Interviewer: Which surface of this Micrococcales flavin reductase does the 78-residue minibinder cover?

The target is: MTDASPENRETISEIFKEIFGHHPAGVAIITATDEEGPVGLTASSVSSISADPAILGFSLAARRGSAAHIADADTYLVHLLDAENVELAKTFATHGAPRFGDVMNWETLPTGEPLLTDVSRVLRCRTLTQAQAGPALVFTAEVIEAARNDDPGTPLVYHRRAFHSLGEHSYII

The starting binder is: SAEEDFAELHDAWTHYFGPLEYVEFFKLLAESEDPEDRRLLEEALRIARAIDASSDPAEKQRLFDELEAVIDRYVARQ

A model of the two together, with the target as the first chain:
Amino acid sequence: MTDASPENRETISEIFKEIFGHHPAGVAIITATDEEGPVGLTASSVSSISADPAILGFSLAARRGSAAHIADADTYLVHLLDAENVELAKTFATHGAPRFGDVMNWETLPTGEPLLTDVSRVLRCRTLTQAQAGPALVFTAEVIEAARNDDPGTPLVYHRRAFHSLGEHSYII
Amino acid sequence: SAEEDFAELHDAWTHYFGPLEYVEFFKLLAESEDPEDRRLLEEALRIARAIDASSDPAEKQRLFDELEAVIDRYVARQ
């Protein structure tokens, strides 16, 4: 690794930011409900952990707002987004934007969670573990129900502070 | 520029967290010409720089709380 004088040395944190700024990620919306109604947020940290048992992982930020409500929820929905869902991704990435109600297609499941009905791939989850990792909370979650449409769409990617779509032009042979 | 201000706010948040919860808010704030939004932007940028400069976890936590308070004040005006 780089070894320079203390005055000129790049910190691990600075290098980390640069490296992960160029690393592409998938995009999800996590939704839950509480006594005040439906909540949700856009995230890029959802990872497949295990297929059997079905387990995924993700991280949440501060223990306030939508992230806090999701962290406290018994069950929640993880929506894995396609490129056609980019406006939903932007809405749940804009604090204060109108959400739910009659501004988007959604419904409350019999179990209480708010389902975004325009999303093709949805996982209903219950937390298995959570742990503090610096300022973040890291979760592993059991997938207890799953649904998908036959037409999954093209992938939505977050990279270099922007949303992107993959397609035929991006295949590498 | 608005692009530089957005990048600074974006990275101060996403460097530590996986959620993109506020990234479009940061973009809207950086691009706004509303004088009150401009004041909130300057406050948010000062906080973001303090986060980057701190090596104290407790101070970083307080600064993240302050950044979220700026977001709350923007929402309250809407």
């Amino acid at each position: 690794m780089t070894d320079a004088s203390p005055e000129n040395r790049e910190t691990i944190s600075e290098i980390f930011k640069e490296i992960f700024g160029h690393h592409p990620a998938g995009v999800a919306i996590i939704t839950a409900t509480d006594e005040e109604g439906p909540v949700g947020l856009t995230a890029s940290s959802v990872s497949s952990i295990s297929a059997d048992p079905a387990i995924l992982g993700f991280s949440l930020a501060a223990r306030r707002g939508s992230a806090a409500h999701i962290a406290d929820a018994d069950t929640y929905l993880v929506h894995l987004l396609d490129a056609e869902n980019v406006e939903l991704a932007k809405t749940f990435a804009t604090h204060g934007a109108p959400r739910f109600g009659d501004v988007m297609n959604w419904e409350t499941l019999p179990t209480g969670e708010p389902l975004l009905t325009d999303v093709s791939r949805v996982l209903r989850c219950r937390t298995l573990t959570q742990a503090q990792a610096g300022p973040a909370l890291v979760f592993t979650a059991e997938v207890i129900e799953a649904a998908r449409n036959d037409d999954p769409g093209t992938p939505l990617v977050y990279h270099r502070r922007a949303f992107h779509s993959l397609g035929e032009h991006s295949y590498i042979i | 520029s608005a692009e530089e201000d957005f990048a600074e706010l974006h990275d101060a948040w996403t460097h530590y967290f996986g959620p993109l919860e506020y990234v479009e808010f940061f973009k809207l704030l950086a691009e706004s010409e509303d004088p009150e939004d401009r004041r909130l932007l300057e406050e948010a940028l000062r906080i973001a720089r303090a986060i980057d400069a701190s090596s104290d976890p407790a101070e970083k936590q307080r600064l993240f709380d302050e950044l979220e308070a700026v977001i709350d004040r923007y929402v309250a005006r809407q």

Designer: It covers a patch of strands and loops around target Thr42, Leu60 and Pro135, bordered by the target's basic Lys17, Arg64 and Arg161 and its Ala93 to Gly96 stretch. None of these binders has been made or assayed; structures and binding effects alike are predictions.

Interviewer: With the starting binder as our template, what is the impact of Phe17→Asp on binding strength?

Designer: Predicted strength decreases sharply. In the template, this helix 1 ring rests against target Ala61, Pro135 and Ala136. The variant cannot be placed reliably, but a small, charged side chain probably suits that nonpolar patch poorly.

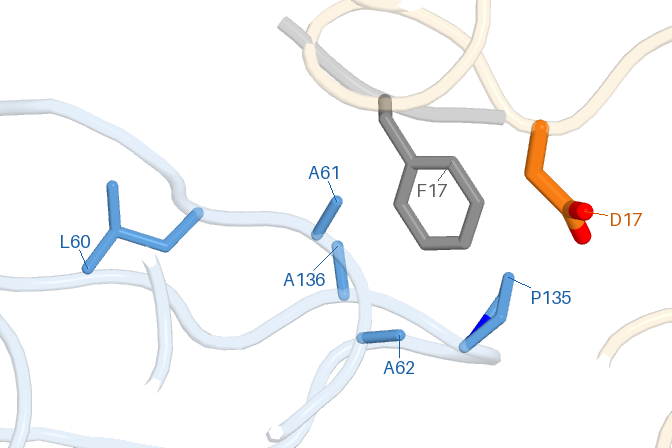
Phe17→Asp overlaid on the template's pose, with the old side chain gray, the new one orange, and target residues including Ala61, Pro135 and Ala136 blue. Throughout, dashed lines are the polar contacts of just the one model drawn; some don't hold up in repeat predictions, and the text doesn't count them.

Interviewer: Does His15→Leu + Pro19→Glu + Glu24→Met disrupt association?

Designer: Yes, modelled association weakens. The template's His15 lies against target Lys17, its loop residue Pro19 against target Ser59 and Leu60, and its Glu24 against target Lys90, Ala93 and Thr94. A charge beside that leucine may be costly, but the new arrangement is uncertain and no change is isolated.

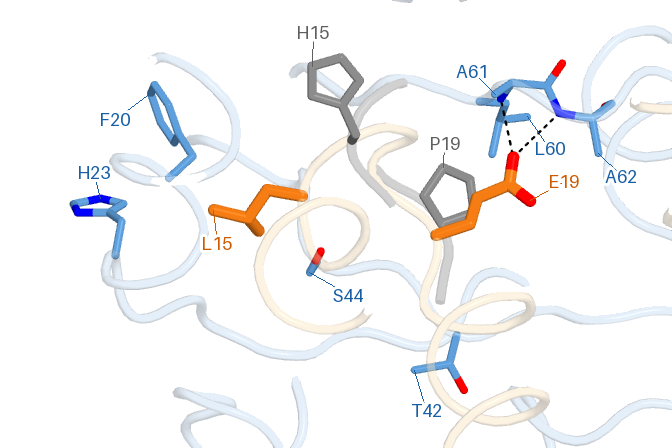
Pro19→Glu and His15→Leu, with target Phe20, Ser44 and Leu60.

Interviewer: Is Pro19→Trp + Asp72→Tyr expected to keep, gain or lose binding?

Designer: It is expected to lose binding. Tyrosine cannot keep the salt bridge from Asp72, in helix 4, to target Arg64, and tryptophan may crowd the loop. Without a dependable structure, either explanation is an inference.

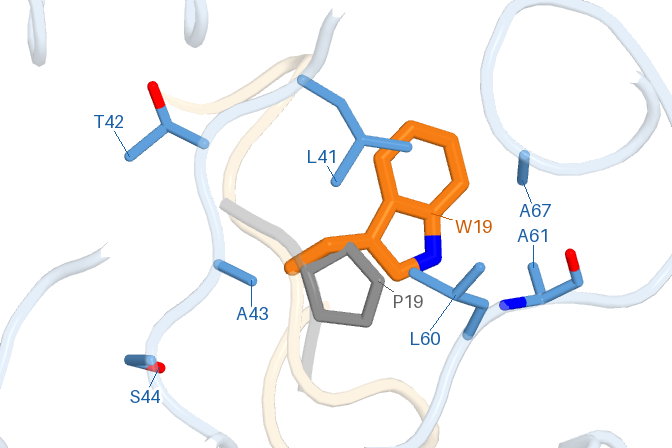
Pro19→Trp, with target Leu41, Leu60 and Ala67.

Interviewer: Is it true that Ala7→Lys + Glu24→Asp + Asp65→Gly leaves binding unaffected?

Designer: No, predicted binding drops steeply, leaving the pose unclear. Ala7 touches target Arg161, which could repel a lysine. Aspartate shortens the reach of position 24, while glycine may loosen helix 4 where Asp65 hydrogen-bonds with target Arg64.

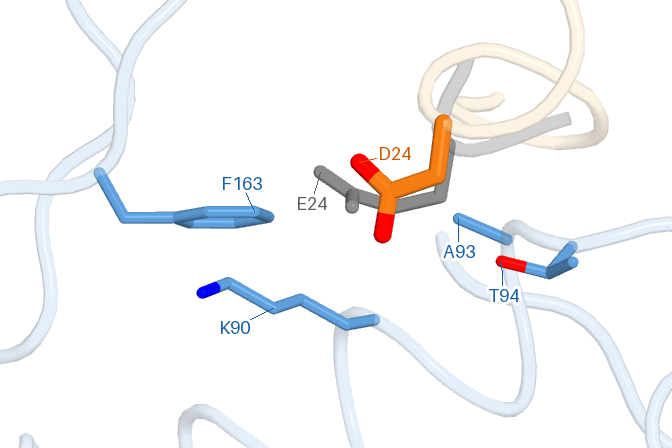
Glu24→Asp, with target Lys90, Ala93 and Thr94.

Interviewer: If we make His15→Phe, do we lose affinity?

Designer: Yes, computed affinity falls a long way. Phenylalanine puts a larger, nonpolar ring where histidine meets target Lys17. Size or polarity may matter, though there are no trustworthy new contacts to say which.

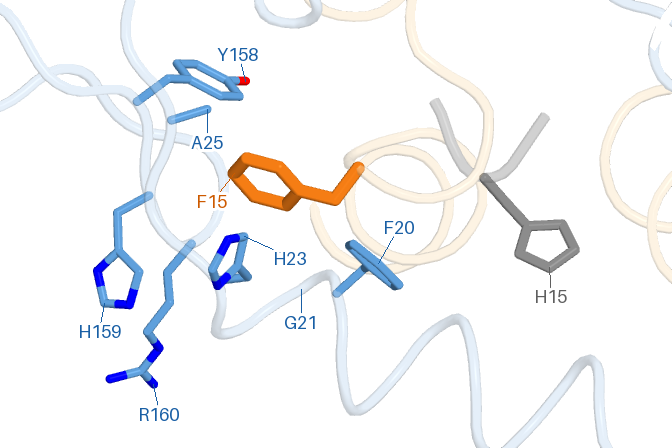
His15→Phe overlaid on the template's pose, with target Phe20, His23 and Tyr158.

Interviewer: Does Leu20→Phe + Glu24→Ser + Glu68→Val improve binding, or is it a liability?

Designer: It's a severe predicted liability. The loop's Leu20 nestles among target Thr42, Ala43, Ser44, Tyr158 and Phe163, where a rigid ring may not fit. The other changes shorten side chains touching target Lys90 and Arg64. The complex is too uncertain to divide the blame.

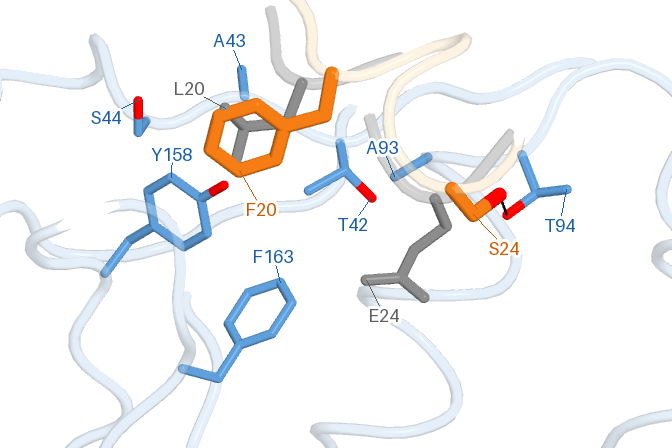
Leu20→Phe and Glu24→Ser, with target Thr42, Ala93 and Phe163.

Interviewer: How does His10→Ala + Tyr16→Glu + Glu24→Asp affect binding strength?

Designer: Modelled strength decreases greatly, and no convincing placement emerges. Alanine cannot supply His10's hydrogen bond to target Tyr158, and glutamate replaces a ring lying on target Pro135. Both helix 1 losses could contribute, as could shortening position 24.

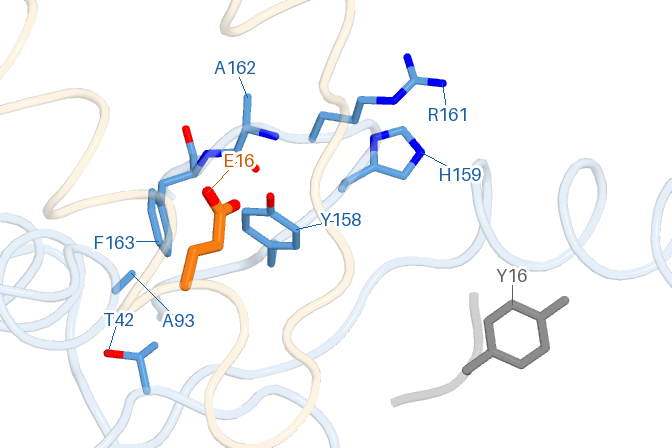
Tyr16→Glu overlaid on the template's pose, with target Tyr158, Arg161 and Phe163.

Interviewer: Does Pro19→Met + Leu28→Lys disrupt association?

Designer: No, predicted association is promoted, and this becomes the template. Met19 keeps proline's contact with target Leu60 and reaches target Ala61 and Ala67. The binder's Phe17 and Gly18 gain backbone hydrogen bonds to target Ser59 and Ser45, respectively. Position 28 only grazes target Thr94 before and after, so methionine seems the likelier contributor, though this round cannot separate them.

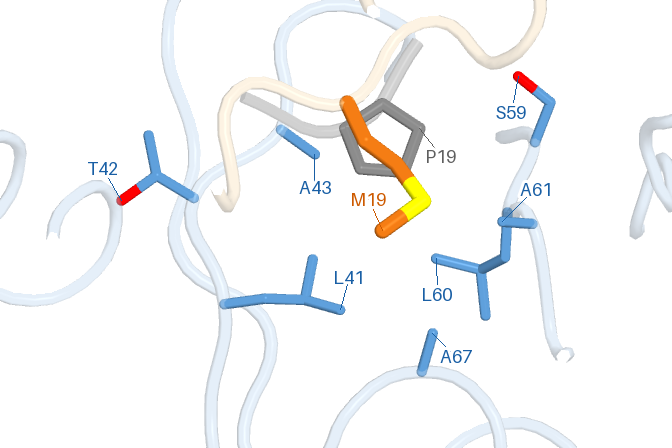
Pro19→Met, with target Leu60, Ala61 and Ala67.

Interviewer: Should Phe6→Tyr + Ala7→Leu + Phe17→Tyr keep, gain or lose binding?

Designer: It is expected to lose heavily. Phe6 and Ala7 both touch target Arg161, where extra bulk may interfere, and Tyr17 would bring a hydroxyl to the nonpolar patch at target Pro135. Where these side chains settle is unresolved.

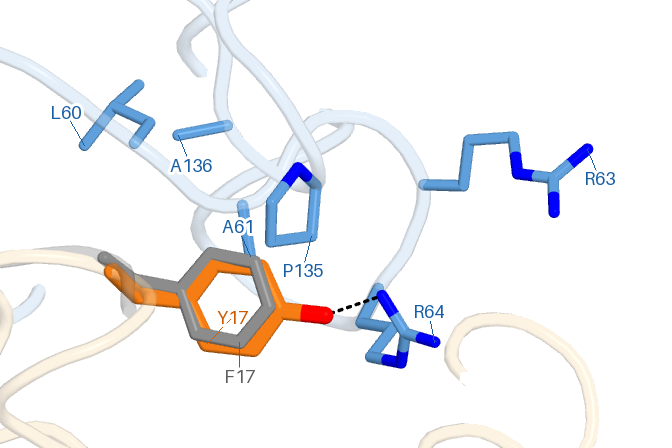
Phe17→Tyr, with target Ala61, Pro135 and Ala136.

Interviewer: Would His15→Leu + Glu24→Met + Gln61→Asp leave binding unaffected?

Designer: No, computed binding plunges. The template's His15 touches target Lys17 and Phe20, and its Gln61 hydrogen-bonds to target Arg63, which a shorter aspartate might miss. The first two changes recur from an earlier losing round, casting suspicion on them, but there is no reliable pose to consult.

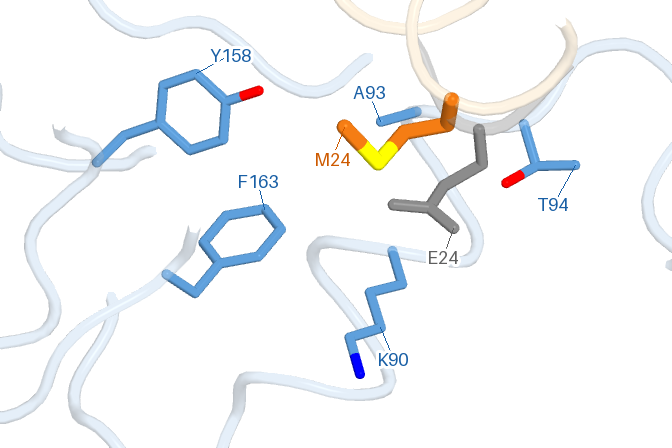
Glu24→Met, with target Lys90, Ala93 and Thr94.

Interviewer: Do we lose affinity with Tyr16→Phe + Leu20→Gln + Asp72→Gly?

Designer: Yes, predicted affinity falls sharply, and the binding geometry is doubtful. Phe16 retains a ring for target Pro135, but glutamine would put a polar amide beside target Tyr158 and Phe163, and glycine forfeits the salt bridge to target Arg64. Either could hurt.

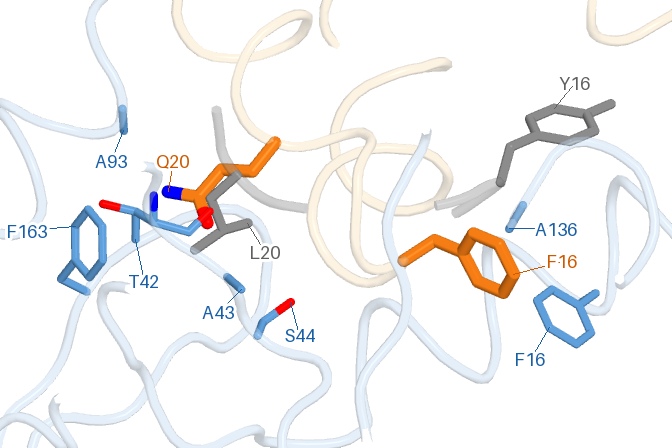
Leu20→Gln and Tyr16→Phe overlaid on the template's pose, with target Thr42, Ala136 and Phe163.

Interviewer: Is Val23→Ala + Asp52→Thr + Glu68→Arg an improvement or a liability?

Designer: It's a predicted liability. Ala23 keeps the backbone bond to target Ala93, but Thr52, in helix 3, trades a salt bridge with target Lys17 for a hydrogen bond. Arg68 gives up a bridge to target Arg63 and puts positive charge near target Arg64. The binder's Asp65 and Asp72 lose their bridges too, suggesting poorer charge matching.

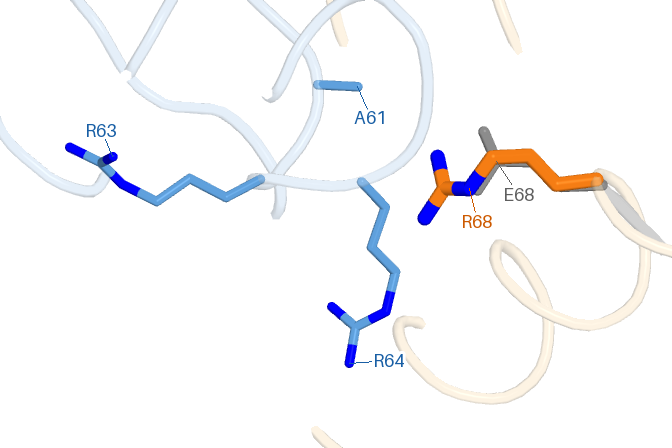
Glu68→Arg, with target Ala61, Arg63 and Arg64.

Interviewer: What does Glu24→Gly + Asp65→Glu + Glu68→Asp do to binding strength?

Designer: Computed strength increases, and all three changes enter the template. Gly24 sheds the side-chain packing but keeps its backbone bond to target Ala93. Glu65 loses the bridge to target Arg63, while Asp68 pairs with both target Arg63 and Arg64, where glutamate bridges only the former. The binder's Glu21 also gains a backbone bond to target His95. Better charge pairing or a freer backbone may be responsible.

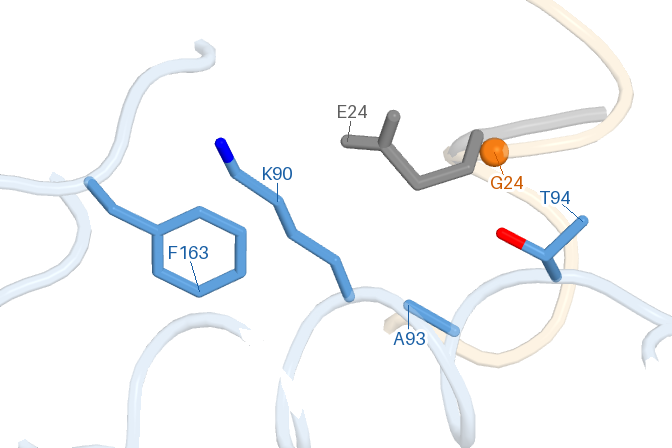
Glu24→Gly, with target Lys90, Ala93 and Thr94.

Interviewer: Does Phe25→Thr disrupt association?

Designer: No, modelled association strengthens, and Thr25 joins the template. The helix 2 phenylalanine merely brushes target Ala93 and Thr94, whereas threonine hydrogen-bonds to the backbone of target His95. The binder's Glu21 loses its bond there, but a small hydroxyl-bearing side chain apparently suits this loop better.

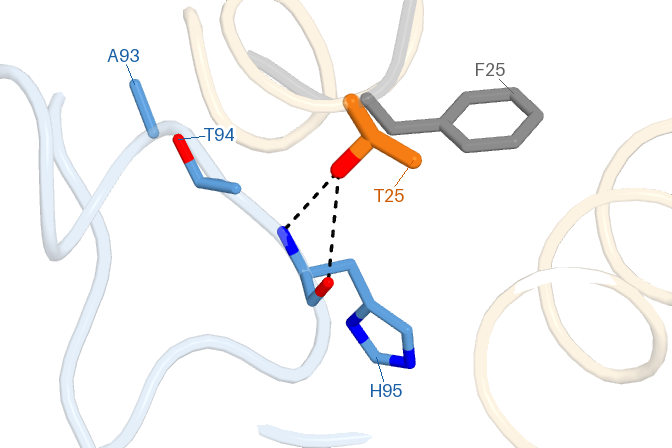
Phe25→Thr, with target Ala93, Thr94 and His95.

Interviewer: Is Met19→Phe likely to keep, gain or lose binding?

Designer: It is predicted to lose binding. The ring still touches target Leu41 and Leu60 and adds target Ala43, but abandons target Ala61 and Ala67. The binder's Phe17 also slips off target Leu60. Flexible methionine probably follows this pocket's shape more closely.

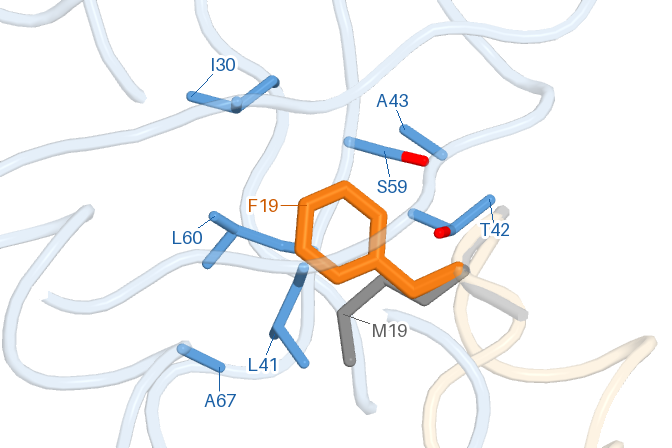
Met19→Phe, with target Leu41, Ala43 and Leu60.

Interviewer: Is it true that Val75→Thr leaves binding unaffected?

Designer: Yes, predicted binding is essentially unaffected, so the template keeps valine. In helix 4, the similarly shaped threonine stays against target His95 and hydrogen-bonds to its backbone, but leaves target Gly96. The gain and loss may cancel.

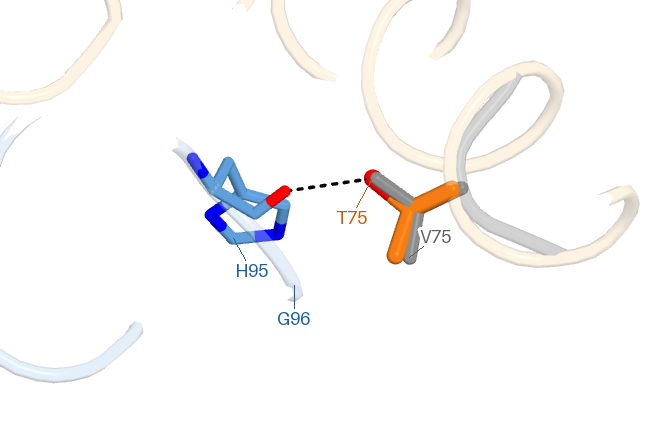
Val75→Thr, with target His95 and Gly96.

Interviewer: Which design comes out best overall?

Designer: The one carrying Pro19→Met + Glu24→Gly + Phe25→Thr + Leu28→Lys + Asp65→Glu + Glu68→Asp. Its predicted binding is far better than the starting binder's, with a confidently modelled interface.

Its sequence is: SAEEDFAELHDAWTHYFGMLEYVGTFKKLAESEDPEDRRLLEEALRIARAIDASSDPAEKQRLFEELDAVIDRYVARQ

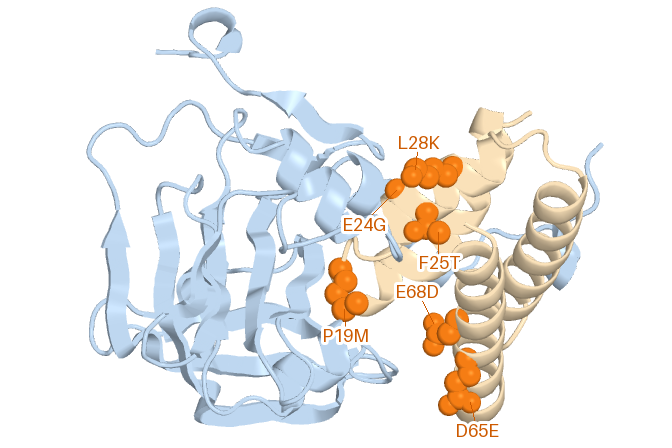
The final complex, with the target pale blue, the binder pale orange and side chains that differ from the start as orange spheres.

Interviewer: What does this target want from a binder?

Designer: The predictions favor a nonpolar center: Phe17 against target Pro135, flexible Met19 beside target Leu60, and Leu20 against target Tyr158 and Phe163, with backbone hydrogen bonds securing the loop. Around it, they favor histidine at 15, threonine at 25, and acidic side chains at 11, 52, 68 and 72 facing the target's basic rim. Glycine suffices at 24.

They disfavor aspartate at 17 and phenylalanine at 15 or 19. Less certainly, since the evidence comes from combined changes, they also discourage a bulkier or polar residue at 20 and positive charge facing the target's arginines.